# Nanobody variants against a Spirosomataceae DUF2780 domain-containing protein

Target, a DUF2780 domain-containing protein from Spirosomataceae: MKKVFLVFGLLILGLSAQSQSLDGLLDNVMSLQKKGDNAGLSSAISQLSSGIETEANDTGGDFKAGLLSQAANLSKLAPLASSGMVKEGPLKKIINTVKLMLGANRIGNMLGGGSGLIGKAAALKSGLSLMQGGSSILGSKSGGLNDLIGGAMGNVNKLDGGGLAAKAAEKALPSQLGGILSMAKGIL

Starting nanobody (numbered sequentially, not by an antibody scheme): QLQLQESGPGLVKPSETLSLTCTVSGGSVFSLQYSWGWIRQPPGKGLEWIGHILFDGDTNYNPSLENRVTISVDTSKNQFSLKLSSVTAADTAVYYCARGPIIWDYPDADSFDYRGQGTLVTVSS

All structures and binding effects described here are predictions, and none has been measured.

## CDR2 and accompanying replacements in the other loops

The binder replacement D56N, in CDR2, is computed to be unfavorable relative to the starting sequence. D56 forms a salt bridge with target K93, whereas the variant has no reliably modelled pose. Asparagine keeps the size of aspartate but lacks its charge, which suggests that the charge matters here.

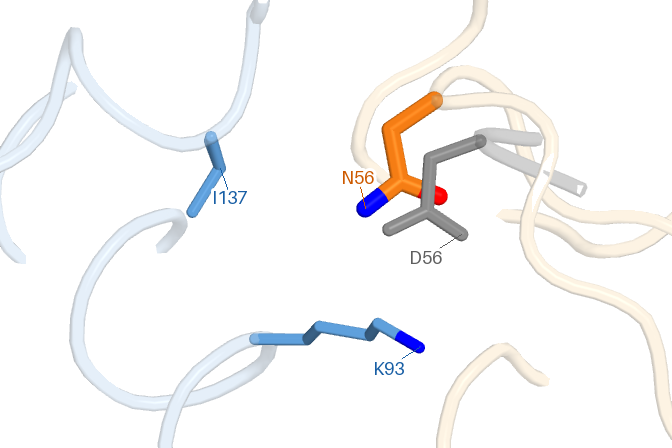
D56N near target K93 and I137, with the old side chain in gray, the new one in orange and target residues in blue. Dashes in these pictures mark polar contacts in a single prediction; the text counts only contacts that most of the models share.

F30Y/D58Q, spanning CDR1 and CDR2, is also computed to be unfavorable. In the parent sequence, binder F30 rests against target K141, and binder D58 forms a salt bridge with target K93. The variant cannot be placed with confidence. Losing an acid beside the lysine is a plausible cause, but the added hydroxyl at position 30 may also contribute.

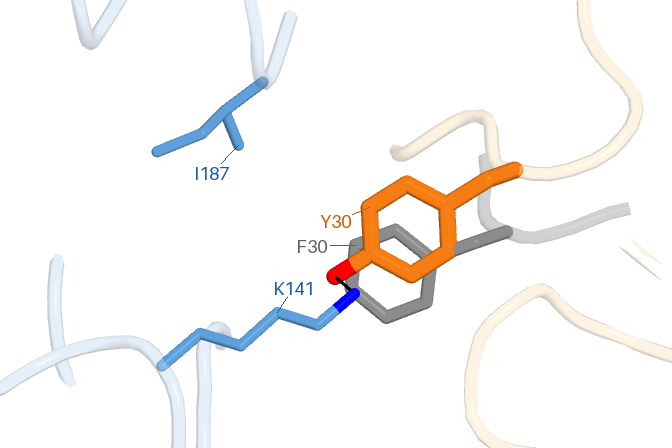
F30Y with target K141 and I187.

L54Y/P107I, in CDR2 and CDR3, is computed to be favorable and becomes the parent sequence. Binder Y54 lies against target K93, as the leucine does, and position 107 has no persistent target contact with either side chain. An aromatic ring may suit the lysine's aliphatic stem, or removing proline may relax CDR3, but the contacts do not explain the gain.

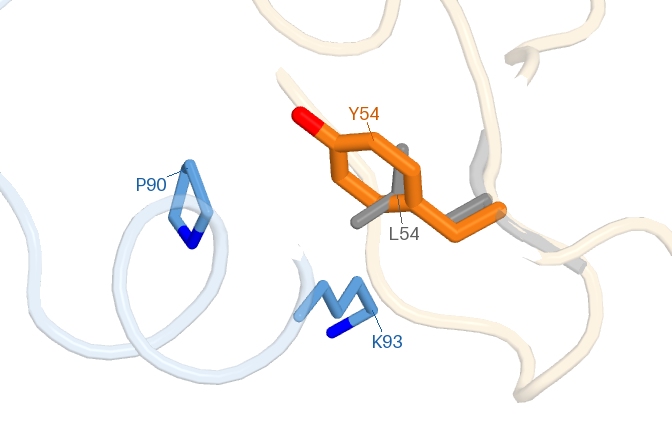
L54Y beside target P90 and K93.

For D56S, the computed effect is strongly unfavorable. Serine is short and neutral, so it cannot reproduce the salt bridge to target K93, and no dependable pose emerges. Together with D56N, this suggests that hydrogen-bonding ability alone is a poor substitute for the carboxylate.

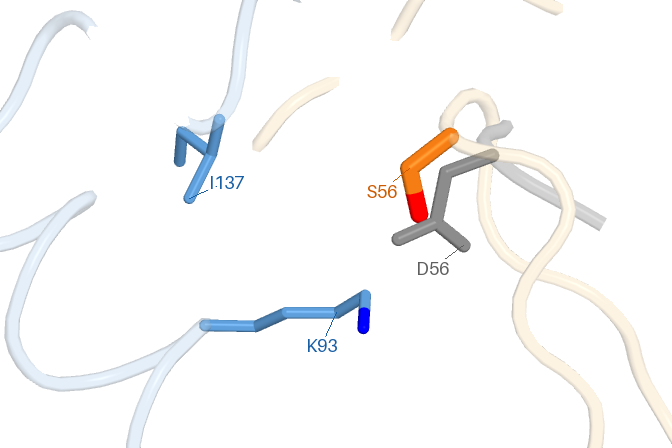
D56S with target K93 and I137.

## CDR1 and accompanying replacements in CDR2 and CDR3

Q33L/Y54D is computed to be roughly neutral and is not carried forward. Binder Q33 touches target M101 and hydrogen-bonds to the backbone of target L188. Leucine gives up that bond and lies against target Q70, M101 and L188, while binder D54 forms a salt bridge with target K93. Target I187 also gains contact with binder F30 and a backbone-to-backbone hydrogen bond with binder L32. These gains and losses may offset each other.

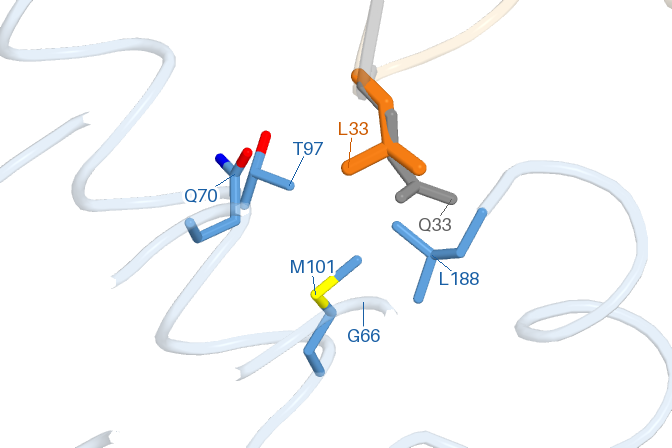
Q33L among target Q70, T97, M101 and L188.

Combining CDR1 and CDR3 replacements in L32F/I103L is computed to be unfavorable. Binder L32 sits against target T97, I137, L138 and L188, and its backbone hydrogen-bonds to T97. Phenylalanine additionally reaches target L100 and I187 but loses that bond. Binder L103 keeps the isoleucine's contacts with target L77 and I94 and adds N73. Broader packing may fail to repay the lost hydrogen bond, although neither replacement is tested alone.

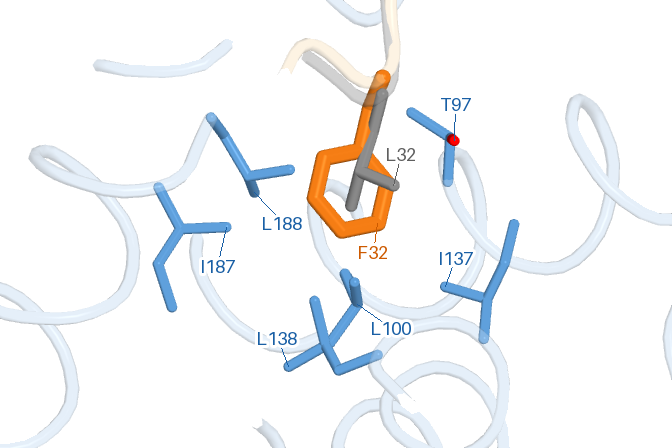
L32F among target T97, L100, I137, L138, I187 and L188.

The CDR1 variant L32I/Q33E is computed to be favorable, and both replacements enter the parent sequence. Binder I32 keeps the backbone hydrogen bond to target T97 and the packing against T97, L138 and L188, but no longer touches I137. Binder E33 contacts target T97 and M101, without the glutamine's bond to the L188 backbone. Elsewhere, binder I102 gains contact with target K93. The loop may seat better around T97, but neither replacement can be credited separately.

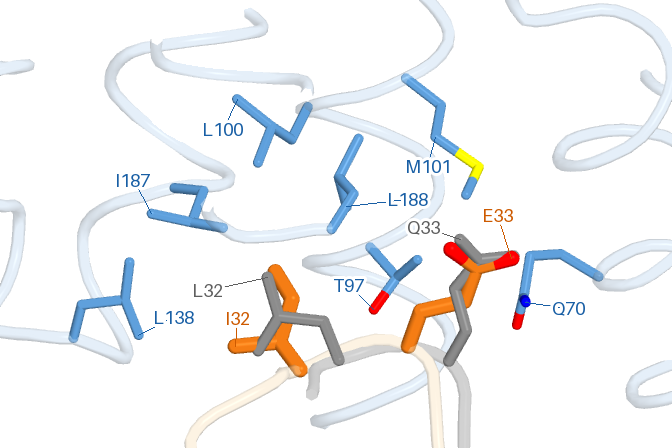
L32I/Q33E with target T97, M101, L138 and L188.

A strongly unfavorable outcome is computed for D56E/I103V. The parent sequence pairs binder D56 with target K93 and sets binder I103 against target N73, K76, L77 and I94, while the variant has no trustworthy pose. Both replacements are conservative: glutamate adds a methylene and valine removes one. At least one of these sites therefore seems sensitive to side-chain length.

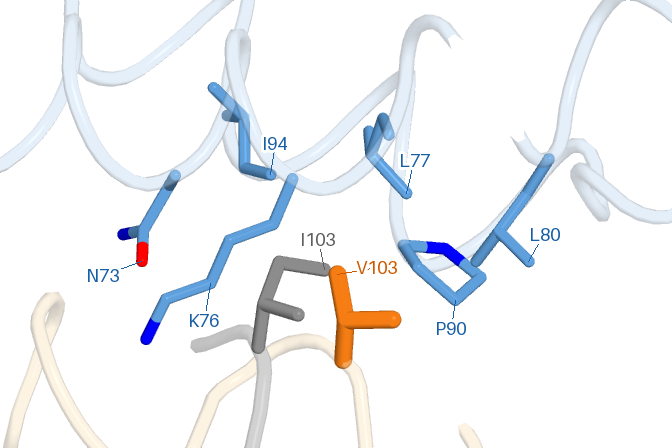
I103V with target N73, K76, L77 and I94.

F30G, in CDR1, is computed to be strongly favorable and is carried forward. The phenylalanine lies against target L138 and K141, whereas glycine only grazes target I187. Nearby, binder I32 gains both packing and a backbone-to-backbone hydrogen bond with I187. Removing the ring, or freeing the backbone, probably lets CDR1 settle against the target's C-terminal end. A similar bond appears in the neutral Q33L/Y54D variant, so that bond may not account for the whole gain.

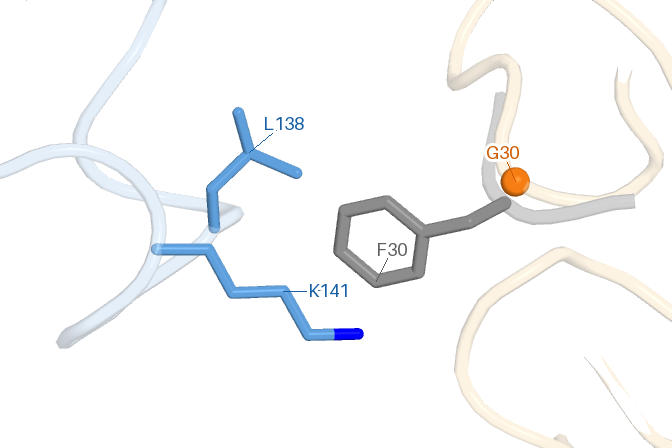
F30G beside target L138 and K141.

## CDR3 and the target helices

I32V/I103E, in CDR1 and CDR3, is computed to be strongly unfavorable. In the parent sequence, binder I32 nestles against target I137, I187 and L188, and binder I103 against target N73, K76, L77 and I94. No reliable pose is found for the variant. A carboxylate beside L77 and I94 is likely to be costly to desolvate despite the nearby K76, and the smaller valine may also loosen CDR1 packing.

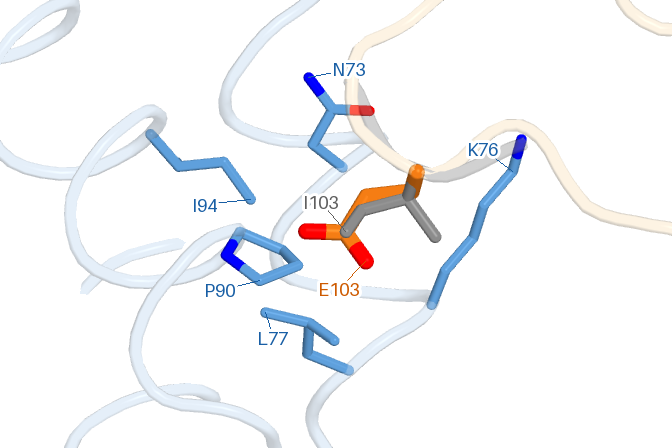
I103E superimposed on the parent's pose, with target N73, K76, L77 and I94.

The adjacent CDR3 replacements I102K/I103D are likewise computed to be strongly unfavorable. Binder I102 normally contacts target P90, K93 and I94, next to the surface covered by binder I103. With both positions charged, the placement of the binder becomes uncertain. The pair probably forfeits nonpolar packing around target I94, and the new lysine may be repelled by target K93.

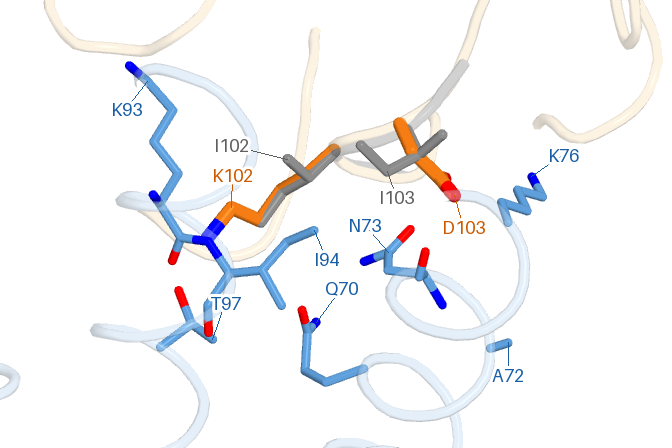
I102K/I103D overlaid on the parent's pose, with target N73, K76, K93 and I94.

## The helix bearing target K93, T97 and M101

In CDR2, Y54D/D58K is computed to be strongly unfavorable. Binder Y54 and D58 both engage target K93, through packing and a salt bridge respectively, and the variant yields no well-defined complex. Reversing the charge at position 58 plausibly repels K93. An acid at position 54 does not make up for this and may carry its own cost.

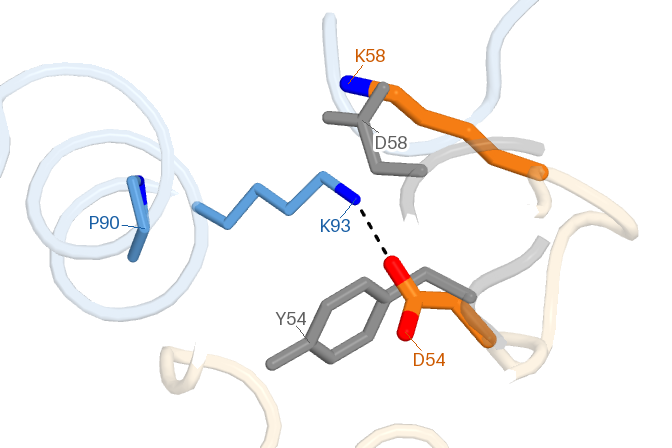
Y54D/D58K beside target P90 and K93.

For E33G/D108N, in CDR1 and CDR3, the computed result is strongly unfavorable. Binder E33 lies against target T97 and M101, whereas glycine only brushes Q70 and T97. The binder shifts: its I32 gains contact with target T97, and its I103 exchanges target N73 for P90. Position 108 has no lasting target contact in either form, so the missing side chain at 33 is the more direct explanation, though an effect on CDR3 shape remains possible.

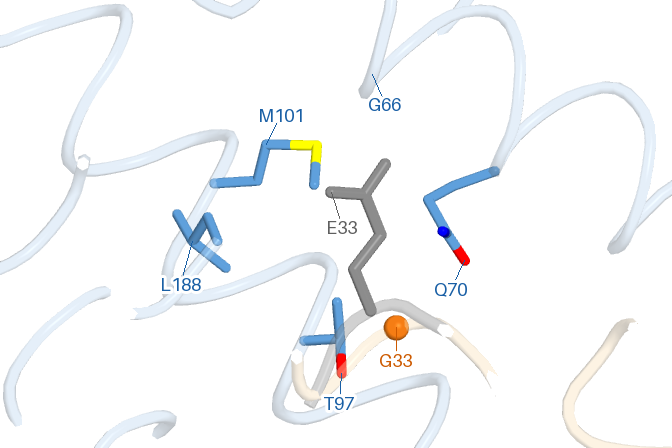
E33G with target Q70, T97 and M101.

E33L/I103D is also computed to be strongly unfavorable. It replaces the glutamate that rests on target T97 and M101 and the isoleucine that covers target L77 and I94, leaving no convincing pose. The result fits the other variants with an acid at binder position 103, but each of them, like this one, carries a second replacement.

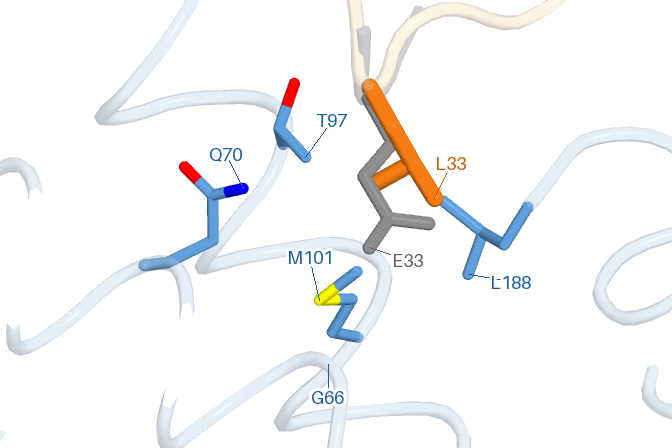
E33L among target Q70, T97, M101 and L188.

Pairing CDR2 and CDR3 replacements in Y54D/I102L gives a strongly unfavorable computed outcome. Binder D54 forms a salt bridge with target K93, and binder L102 keeps target K93 and I94 but loses P90. The neighbors rearrange as well: binder F55 and D56 move against K93, F55 leaves target L138, and binder I103 trades target N73 for P90. The new salt bridge appears insufficient to offset losing the ring, the β-branched side chain or both.

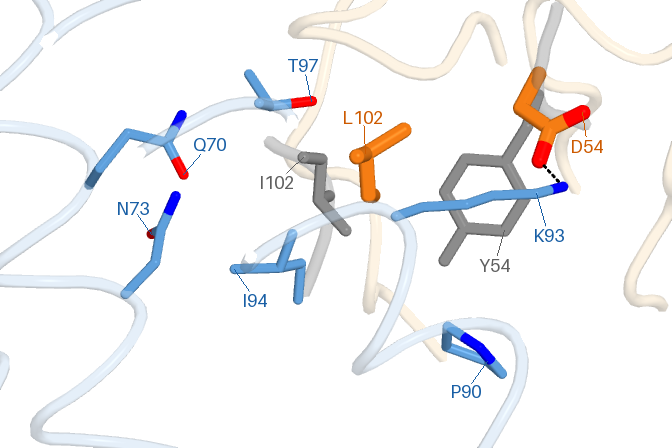
Y54D/I102L with target P90, K93, I94 and T97.

Y54D/D108S is computed to be strongly unfavorable as well. Binder D54 again pairs with target K93, and position 108 still makes no stable target contact. Binder F55 again moves from target L138 to K93, while binder I32 gains packing against target T97 but loses its backbone hydrogen bond to it. The recurring F55 change suggests that Y54 helps to position its neighbor, although a contribution from D108S cannot be excluded.

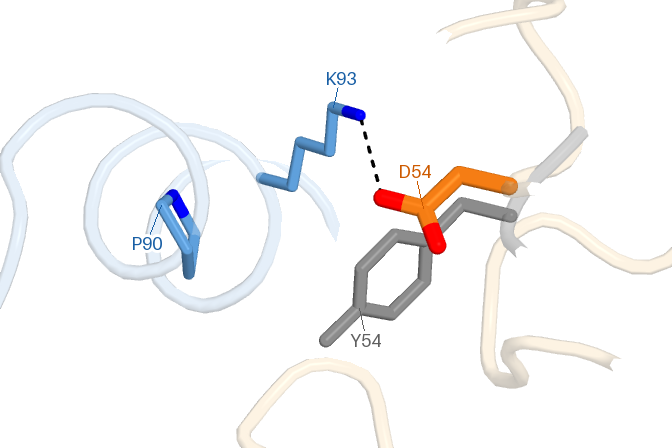
Y54D next to target P90 and K93.

The single replacement D56Y is computed to be strongly unfavorable. A bulky neutral ring takes the place of the carboxylate that pairs with target K93, and the complex cannot be modelled reliably. As with asparagine and serine, the lost charge is the simplest explanation, perhaps compounded here by crowding.

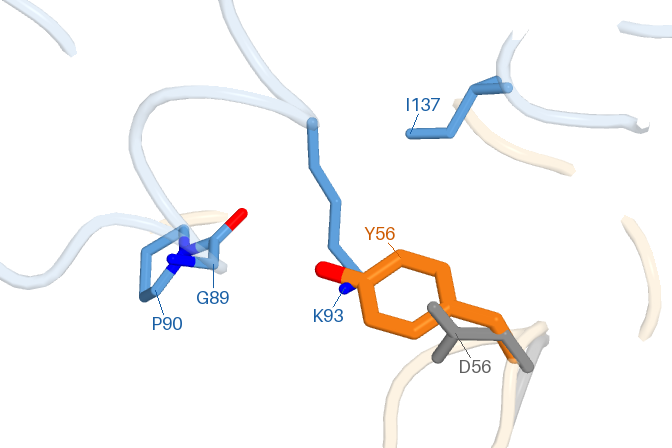
D56Y superimposed on the parent's pose, with target G89, P90, K93 and I137.

On its own, E33L is computed to be strongly unfavorable. Leucine keeps the contact with target M101 and adds L188, but loses T97. This variant isolates a preference for glutamate over leucine in the parent sequence, and it means that the E33L/I103D result cannot be assigned to position 103 alone. Binder E33 makes no salt bridge with the target, so its advantage may lie in its fit against T97 or in its polarity.

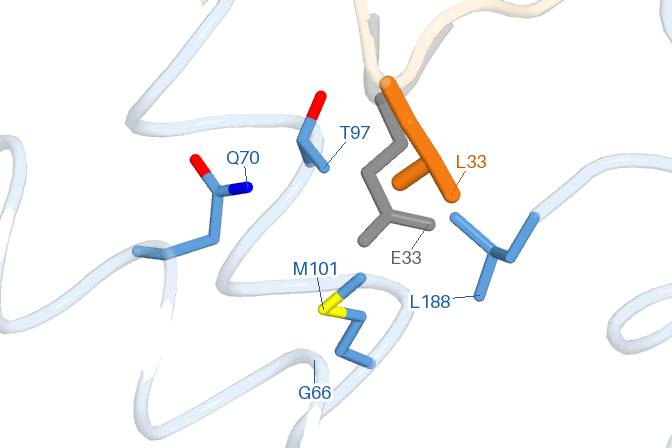
E33L with target G66, Q70, T97, M101 and L188.

## The assembled interface

The best design overall carries F30G/L32I/Q33E/L54Y/P107I. It is computed to be far more favorable than the starting nanobody, and its interface is predicted with confidence.

Final sequence: QLQLQESGPGLVKPSETLSLTCTVSGGSVGSIEYSWGWIRQPPGKGLEWIGHIYFDGDTNYNPSLENRVTISVDTSKNQFSLKLSSVTAADTAVYYCARGPIIWDYIDADSFDYRGQGTLVTVSS

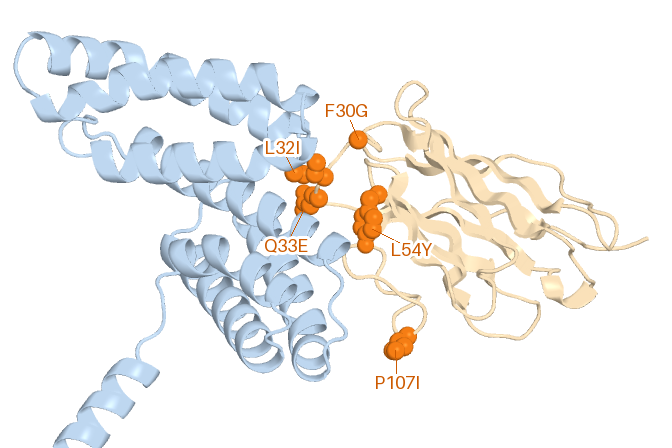
The final complex, with the target in pale blue, the binder in pale orange and side chains that differ from the start as orange spheres.

Around target K93, the predictions favor a binder that combines negative charge with aromatic packing. Binder D56 and D58 supply salt bridges, Y54 lies against the lysine, and F55 reaches target I137 and L138. The evidence is firmest for aspartate at position 56, where every single replacement tried is unfavorable.

In CDR1, they favor glycine at position 30, isoleucine at 32 and glutamate at 33. Binder I32 fits against target I137, I187 and L188, with its backbone hydrogen-bonded to T97 and I187, while binder E33 rests on target T97 and M101. In CDR3, they favor isoleucines at 102 and 103 over the largely nonpolar surface formed by target L77, P90 and I94, although these positions are only varied in combination.

The predictions argue against neutralizing position 56, keeping phenylalanine at 30 or placing leucine at 33. Less directly, paired replacements argue against charges at 102 or 103, lysine at 58, glycine at 33 and aspartate at 54. Wider contact or an extra salt bridge does not by itself improve predicted binding to this target.